# Shaping a minibinder for a KTSC domain

A methionine, flexible and largely nonpolar, lies near a proline in a loop of the KTSC domain-containing protein from *Nakamurella panacisegetis*, the target of this 77-residue helical minibinder. All structures and binding outcomes here were computed, not measured.

Target, possibly one domain of the protein: MLPAMQRHRVVSTTVASVGYDDRTAVLQIEFVQGQVYEYFMVPASVFHGLMKAASPGRFFGEFIRDKFRFRAL

Starting binder: MSKVTKEDLYTIKRIFNRLAPDSETERIFDEIIEKQSDEKNQEALFKLLLKLQDALANDDIKKAKKILREMLKIVKQ

Predicted structure:
Amino acid sequence: MLPAMQRHRVVSTTVASVGYDDRTAVLQIEFVQGQVYEYFMVPASVFHGLMKAASPGRFFGEFIRDKFRFRAL
Amino acid sequence: MSKVTKEDLYTIKRIFNRLAPDSETERIFDEIIEKQSDEKNQEALFKLLLKLQDALANDDIKKAKKILREMLKIVKQ
């Protein structure tokens, strides 16, 4: 039985919540419209950057979208 | 899942070439992709590729090239 990844809400007009598993390097992003995506092989530095960003939505577009293999949940 | 796929390698090659176009880097990537094995060295390659992506995210091209050469050594063993 694998525990579900916990996500934490963020302040953003685009991103609702973010979760990260440093053992597997998997990043989950829930968007405000309800979609959840898993991104694979994401370095911890990218996750920390997303959590520190003044605009998580802009950070996602610049540093995450189209940079990592992903799947919709 | 700590396995490195060819799609992972192609994606990272594209990012690396965009940040630091270099024919030697491209050749090394192509050799790694050709020689990688689904059964051997996957854990080591996964860890190195993750470090490579971290270096690229920090614009540390020298470190990224060093890591890429380490990956080449592993697949050539």
């Amino acid at each position: 039985m694998l525990p579900a990844m916990q996500r934490h809400r963020v302040v953003s007009t685009t991103v609702a919540s973010v979760g990260y598993d440093d053992r597997t390097a998997v990043l989950q992003i829930e968007f405000v419209q309800g979609q959840v995506y898993e991104y694979f092989m994401v370095p911890a530095s990218v996750f920390h950057g997303l959590m520190k960003a003044a605009s998580p939505g802009r950070f996602f577009g610049e540093f995450i979208r189209d940079k990592f293999r992903f799947r919709a949940l | 899942m700590s396995k490195v796929t060819k799609e992972d390698l192609y994606t990272i090659k594209r990012i690396f070439n965009r940040l630091a176009p270099d024919s030697e880097t491209e050749r090394i990537f192509d050799e790694i992709i050709e020689k990688q094995s689904d059964e051997k060295n996957q854990e080591a390659l996964f860890k190195l590729l993750l470090k490579l992506q971290d270096a690229l995210a920090n614009d540390d091209i020298k470190k990224a090239k060093k890591i890429l050469r380490e990956m080449l050594k592993i697949v050539k063993q």

Each design was compared with the reference, the best design so far, and changes carried forward only when it became the new reference. Changes always refer to the binder. The first reference, the starting binder, had no reliably modelled position on the target.

## Thr11Arg + Leu49Phe + Gln53Val

The Thr11Arg + Leu49Phe + Gln53Val variant was dropped, with worse predicted binding. Adding charge to helix 1 and hydrophobic surface to helix 3 produced no dependable docking.

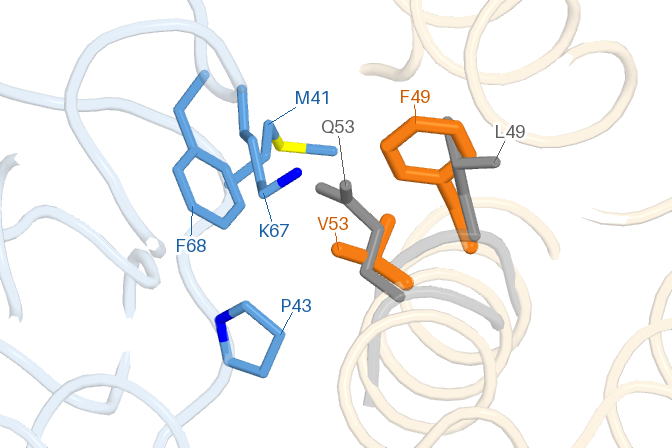
Gln53Val and Leu49Phe with target Met41, Pro43, Lys67 and Phe68, showing old side chains in gray, new in orange and target residues in blue. These views use one predicted model apiece and draw its polar contacts as dashes; a bond that most other predictions lack is treated as absent in the text.

## Thr5Val + Gln53Glu

With Thr5Val + Gln53Glu, modelled recognition of the target was poorer. The opening loop lost a hydroxyl and helix 3 gained a negative charge, but placement stayed uncertain.

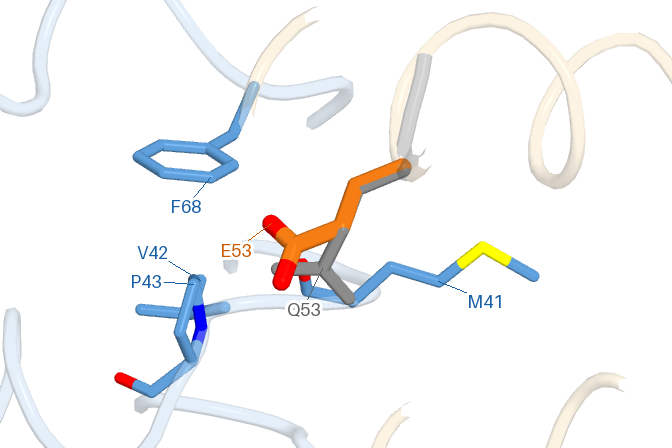
Gln53Glu with target Met41, Val42, Pro43 and Phe68.

## Ile15Tyr + Phe46Val + Gln53Val

When Ile15Tyr + Phe46Val + Gln53Val was made, predicted affinity slipped. Helix 1 gained a ring and helix 3 lost one, with no trustworthy contacts to explain the decline.

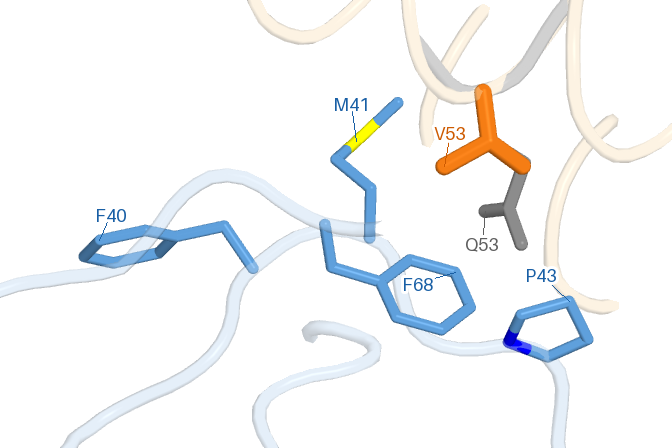
Gln53Val with target Phe40, Met41, Pro43 and Phe68.

## Leu50Lys + Gln53Met + Asp54Gln

The Leu50Lys + Gln53Met + Asp54Gln design was expected to associate less readily than the reference. Making helix 3 more positive left the docking unresolved.

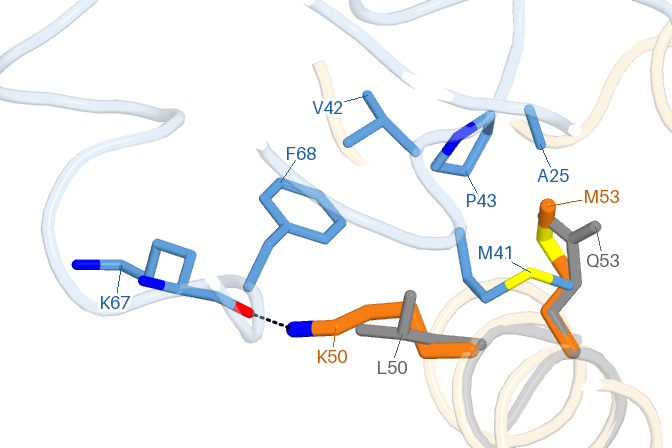
Gln53Met and Leu50Lys with target Ala25, Met41, Val42, Pro43, Lys67 and Phe68.

## Met1Ser + Glu7Thr

Given Met1Ser + Glu7Thr, the binder was predicted to bind worse. Small hydroxyl-bearing residues at the chain's start and in helix 1 yielded no credible interface.

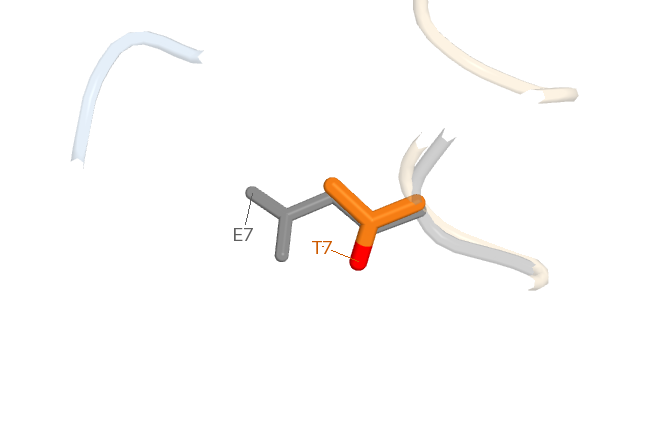
Glu7Thr, with no target residue close enough to draw.

## Ile33Leu + Phe46Arg + Gln53Met

The Ile33Leu + Phe46Arg + Gln53Met variant was set aside for weaker computed binding. A conservative swap in helix 2 accompanied a ring-for-charge trade and a methionine in helix 3; no clear complex emerged.

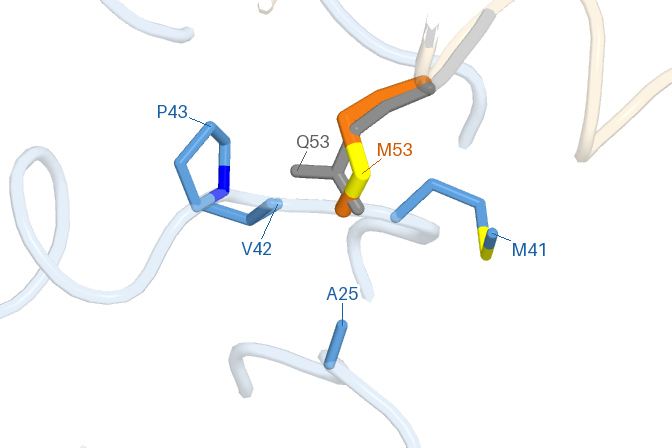
Gln53Met with target Ala25, Met41, Val42 and Pro43.

## Asp8Trp + Phe46Ile

With Asp8Trp + Phe46Ile, predicted recognition was about unchanged, and the reference stayed. Where no contacts had been assignable, Trp8 in helix 1 now rested against target Pro43, Lys67 and Phe68, hinting that this patch could accommodate a ring. Ile46 made no consistent contact.

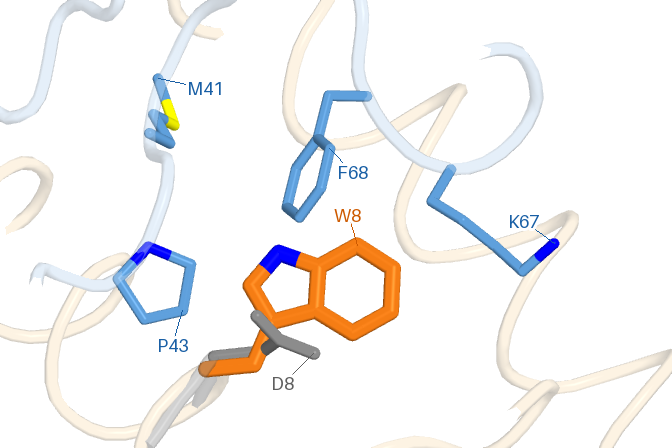
Asp8Trp with target Met41, Pro43, Lys67 and Phe68.

## Arg14Lys + Ile32Leu

After Arg14Lys + Ile32Leu, computed affinity fell. These changes in helices 1 and 2 preserved charge and hydrophobicity, and without a settled position the loss went unexplained.

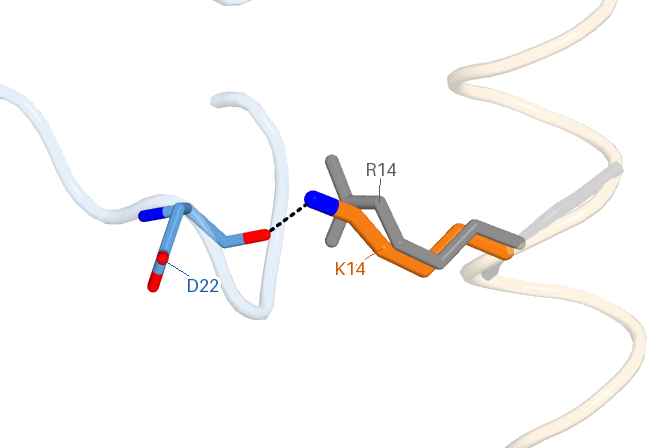
Arg14Lys with target Asp22.

## Ser2Gly + Thr11Asn + Gln53Tyr

The Ser2Gly + Thr11Asn + Gln53Tyr design was predicted to associate far more readily and became the reference. The previously unplaced binder now had a defined position. Tyr53 in helix 3 lay against target Met41, Pro43 and Phe68 and hydrogen-bonded to the backbone of target Lys67.

Tyrosine plausibly suited these loops because its ring can cover nonpolar side chains while its hydroxyl reaches a polar backbone. Asn11 in helix 1 only grazed target Lys67, Phe68 and Arg69, and Gly2 in the opening loop had no lasting contact. Still, the changes came together, so none could take sole credit.

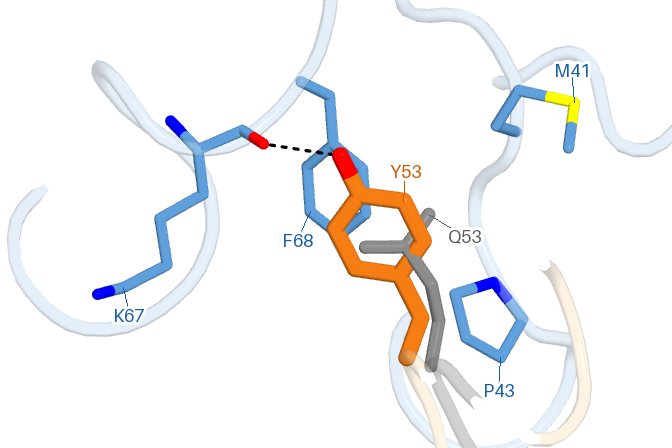
Gln53Tyr with target Met41, Pro43, Lys67 and Phe68.

## Thr5Gln + Glu7Gln + Asp54Ile

Given Thr5Gln + Glu7Gln + Asp54Ile, the binder was expected to bind far worse, and it docked differently. In the reference, Thr5 hydrogen-bonded to target Arg69 and Glu7 leaned on it, while Asp54 in helix 3 touched target Pro43 and hydrogen-bonded to target Ser45.

Now Gln5 met target Ala44, Ser45 and His48, Gln7 met target Asp22 and Ala44, and Ile54 lay against target Lys67. These new contacts apparently could not replace the old ones.

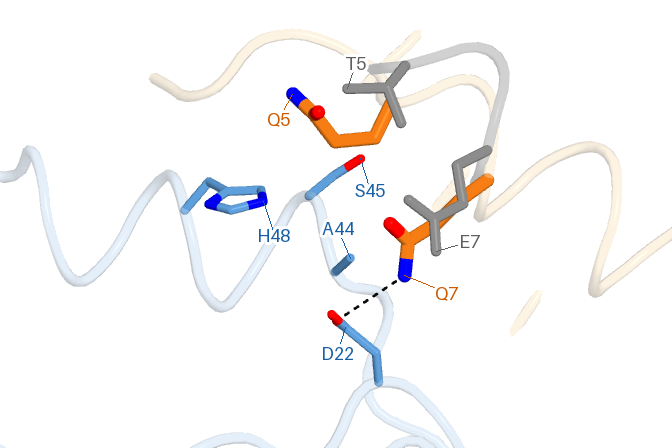
Thr5Gln and Glu7Gln with target Asp22, Ala44, Ser45 and His48.

## Met1Glu + Val4Leu + Asp54Leu

The Met1Glu + Val4Leu + Asp54Leu variant was discarded, with far worse predicted binding and no reliable placement. Loop residues Met1 and Val4 had made no steady contacts, so suspicion fell on Leu54, whose side chain could not hydrogen-bond to target Ser45.

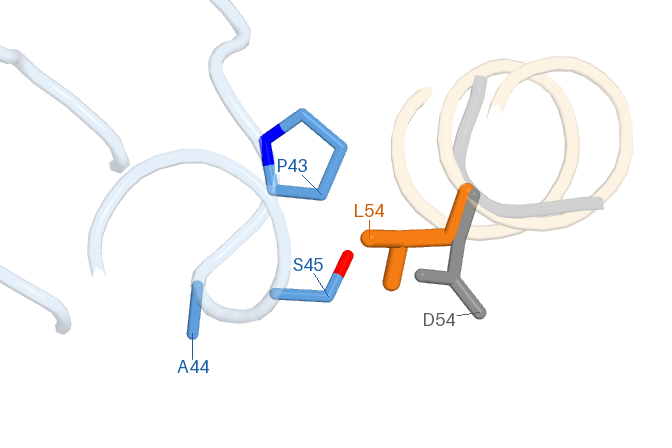
Asp54Leu with target Pro43, Ala44 and Ser45.

## Asn11Arg + Phe46Arg + Tyr53Ile

With Asn11Arg + Phe46Arg + Tyr53Ile, modelled recognition was far poorer, and the docking became uncertain. Both replaced rings had touched target Met41, and Arg11 added positive charge where Asn11 had brushed target Lys67 and Arg69. Lost packing or repulsion could have contributed.

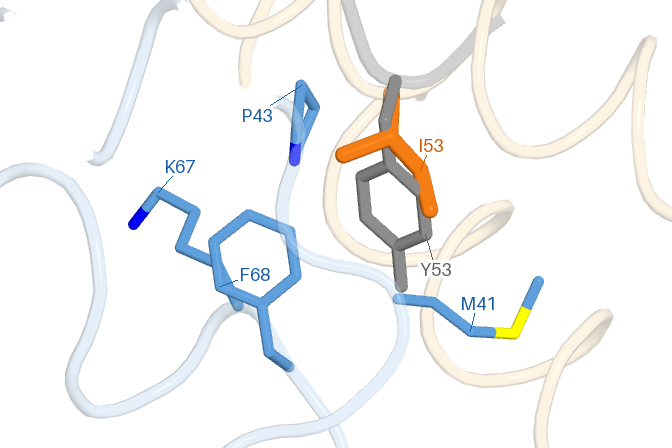
Tyr53Ile with target Met41, Pro43, Lys67 and Phe68.

## Val4Ile + Leu50Phe + Tyr53Leu

When Val4Ile + Leu50Phe + Tyr53Leu was made, predicted affinity plunged and no convincing complex remained. Leu50 had fitted against target Ala25 and Met41, where phenylalanine may have been too bulky. Leu53 lacked tyrosine's ring and hydroxyl, while Val4 had offered no contact to lose.

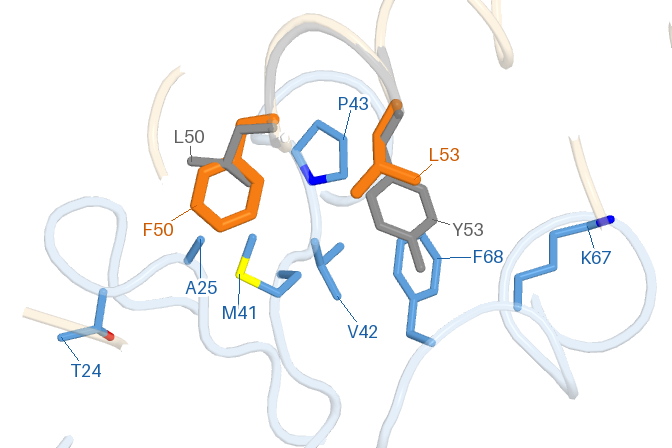
Leu50Phe and Tyr53Leu with target Thr24, Ala25, Met41, Val42, Pro43, Lys67 and Phe68.

## Phe46Glu + Leu50Phe + Tyr53Val

The Phe46Glu + Leu50Phe + Tyr53Val design was expected to associate far less readily and could not be placed reliably. All the replaced residues had touched target Met41 from helix 3. A carboxylate, a bulkier ring and a short valine probably matched that nonpolar surface poorly.

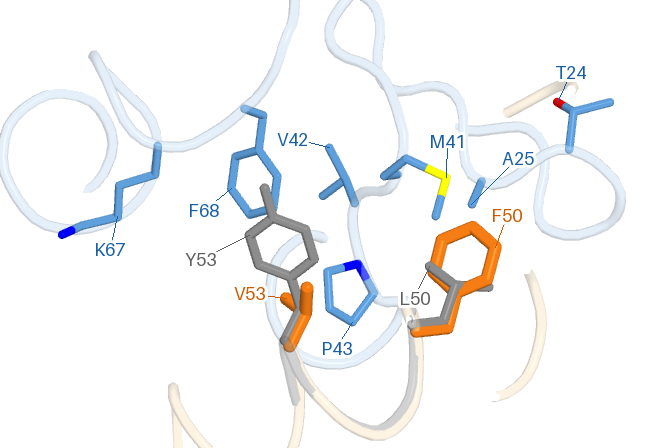
Tyr53Val and Leu50Phe with target Thr24, Ala25, Met41, Val42, Pro43, Lys67 and Phe68.

## Lys3Arg + Ile32Leu + Leu50Ile

Given Lys3Arg + Ile32Leu + Leu50Ile, the binder was predicted to bind better and became the reference. Ile50 kept leucine's contacts with target Ala25 and Met41 and added target Pro43, suggesting that different branching improved the fit, though this change was not tested alone. Arg3 skimmed target Met41 as well as Arg69, which Lys3 had already grazed. Position 32 still made no steady contact.

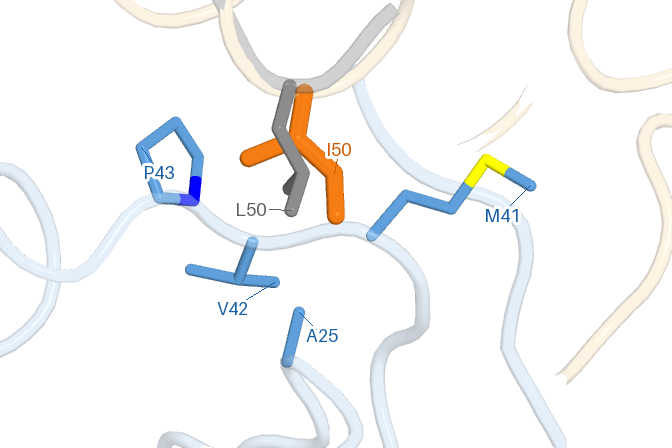
Leu50Ile with target Ala25, Met41, Val42 and Pro43.

## Gln36Phe + Ile74Glu

The Gln36Phe + Ile74Glu variant was kept as the new reference, with better computed binding. Neither position, in a loop and helix 4 respectively, consistently touched the target before or after. Elsewhere, Arg3 gained a backbone hydrogen bond to target Arg69, Thr5 settled against that arginine, and Phe46 reached target Thr24. Any effect was presumably indirect.

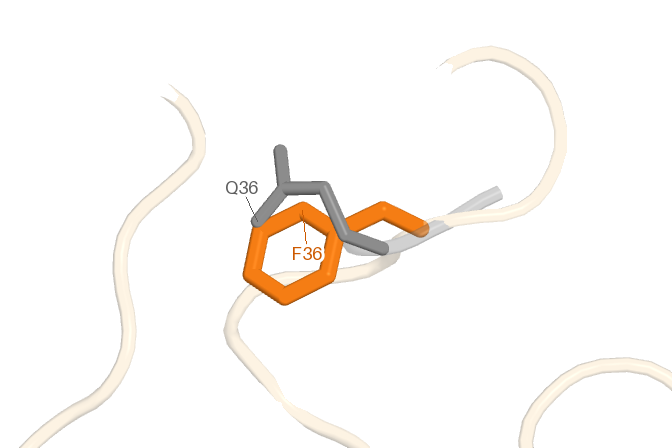
Gln36Phe, with no target residue within drawing range.

## Arg14Val + Asp54Ala

With Arg14Val + Asp54Ala, predicted recognition was far poorer, and the binder shifted position. Arg14 in helix 1 had hydrogen-bonded to the backbone of target Asp66, whereas Val14 made no stable contact. Ala54 gave up target Pro43 and Ser45 and merely brushed target Lys67. Removing polar anchors likely unsettled the arrangement.

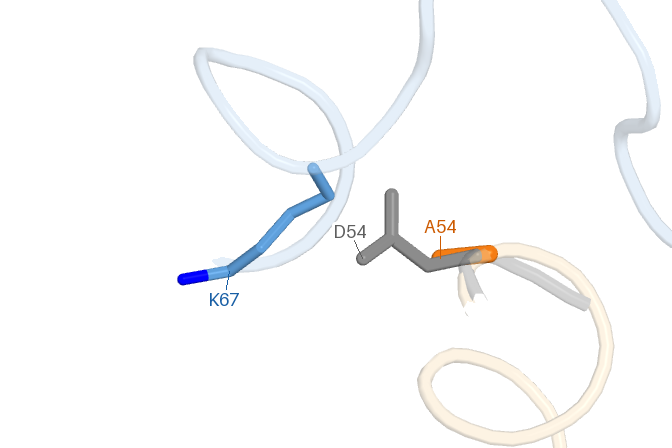
Arg14Val's companion change, Asp54Ala, with target Lys67.

## Arg3Asn + Ile15Phe

After Arg3Asn + Ile15Phe, predicted affinity declined. Asn3 retained the backbone hydrogen bond to target Arg69, and Phe15, like Ile15, lay against target Lys67. However, Thr5 lost its packing on target Arg69, and Phe46 lost target Thr24 and Ala25, so the cost seemed to arise away from the changed positions.

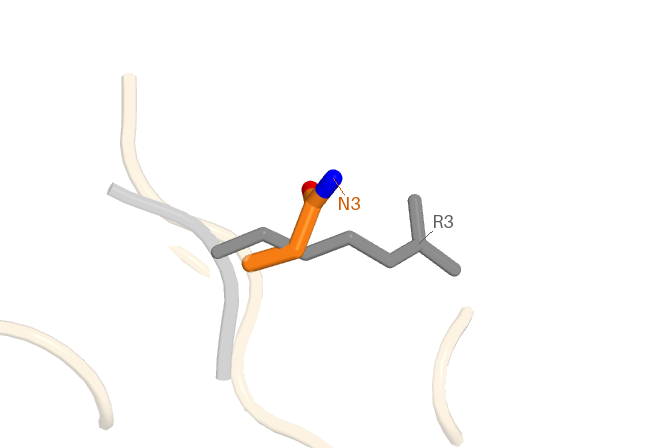
Arg3Asn, with no target residue near enough to show.

## What the target wants from a binder

The best design came from Gln36Phe + Ile74Glu and also carried Ser2Gly, Lys3Arg, Thr11Asn, Ile32Leu, Leu50Ile and Gln53Tyr. Its predicted binding far exceeded the starting binder's, with a confidently modelled interface.

Final binder: MGRVTKEDLYNIKRIFNRLAPDSETERIFDELIEKFSDEKNQEALFKLLIKLYDALANDDIKKAKKILREMLKEVKQ

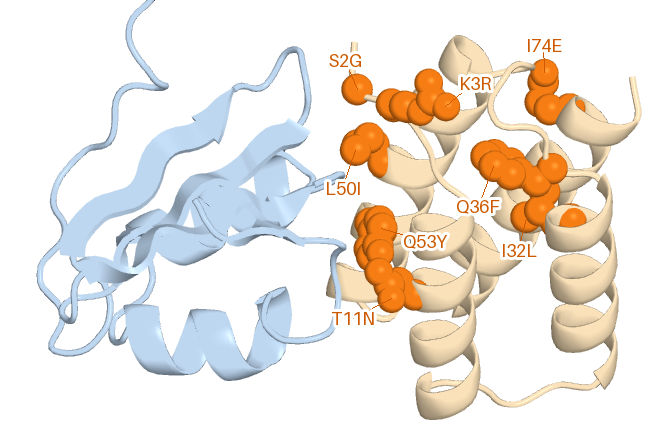
The final complex, with the target pale blue, the binder pale orange and side chains differing from the start as orange spheres.

The predictions favored a nonpolar face on binder helix 3, with Phe46, Leu49, Ile50 and Tyr53 gathered around target Met41. Position 46 used a ring to reach target Thr24 and Ala25, and position 50 suited a branched aliphatic side chain between target Ala25 and Pro43. Position 53 suited tyrosine, which covered target Pro43 and Phe68 and hydrogen-bonded to the Lys67 backbone.

They also favored polar anchors around that patch: binder Asp54 for target Ser45, and binder Arg14 for the target Asp66 backbone. Target Arg69 was held by the binder's Arg3 backbone, Thr5, Glu7 and a salt bridge from Asp8. Binder Ile15 packed against target Lys67, although binder Arg18 left a like charge nearby.

The modelled results argued against aliphatic residues at binder positions 53 and 54, charge at 46 and phenylalanine at 50, with the caution that each was tested only alongside other changes.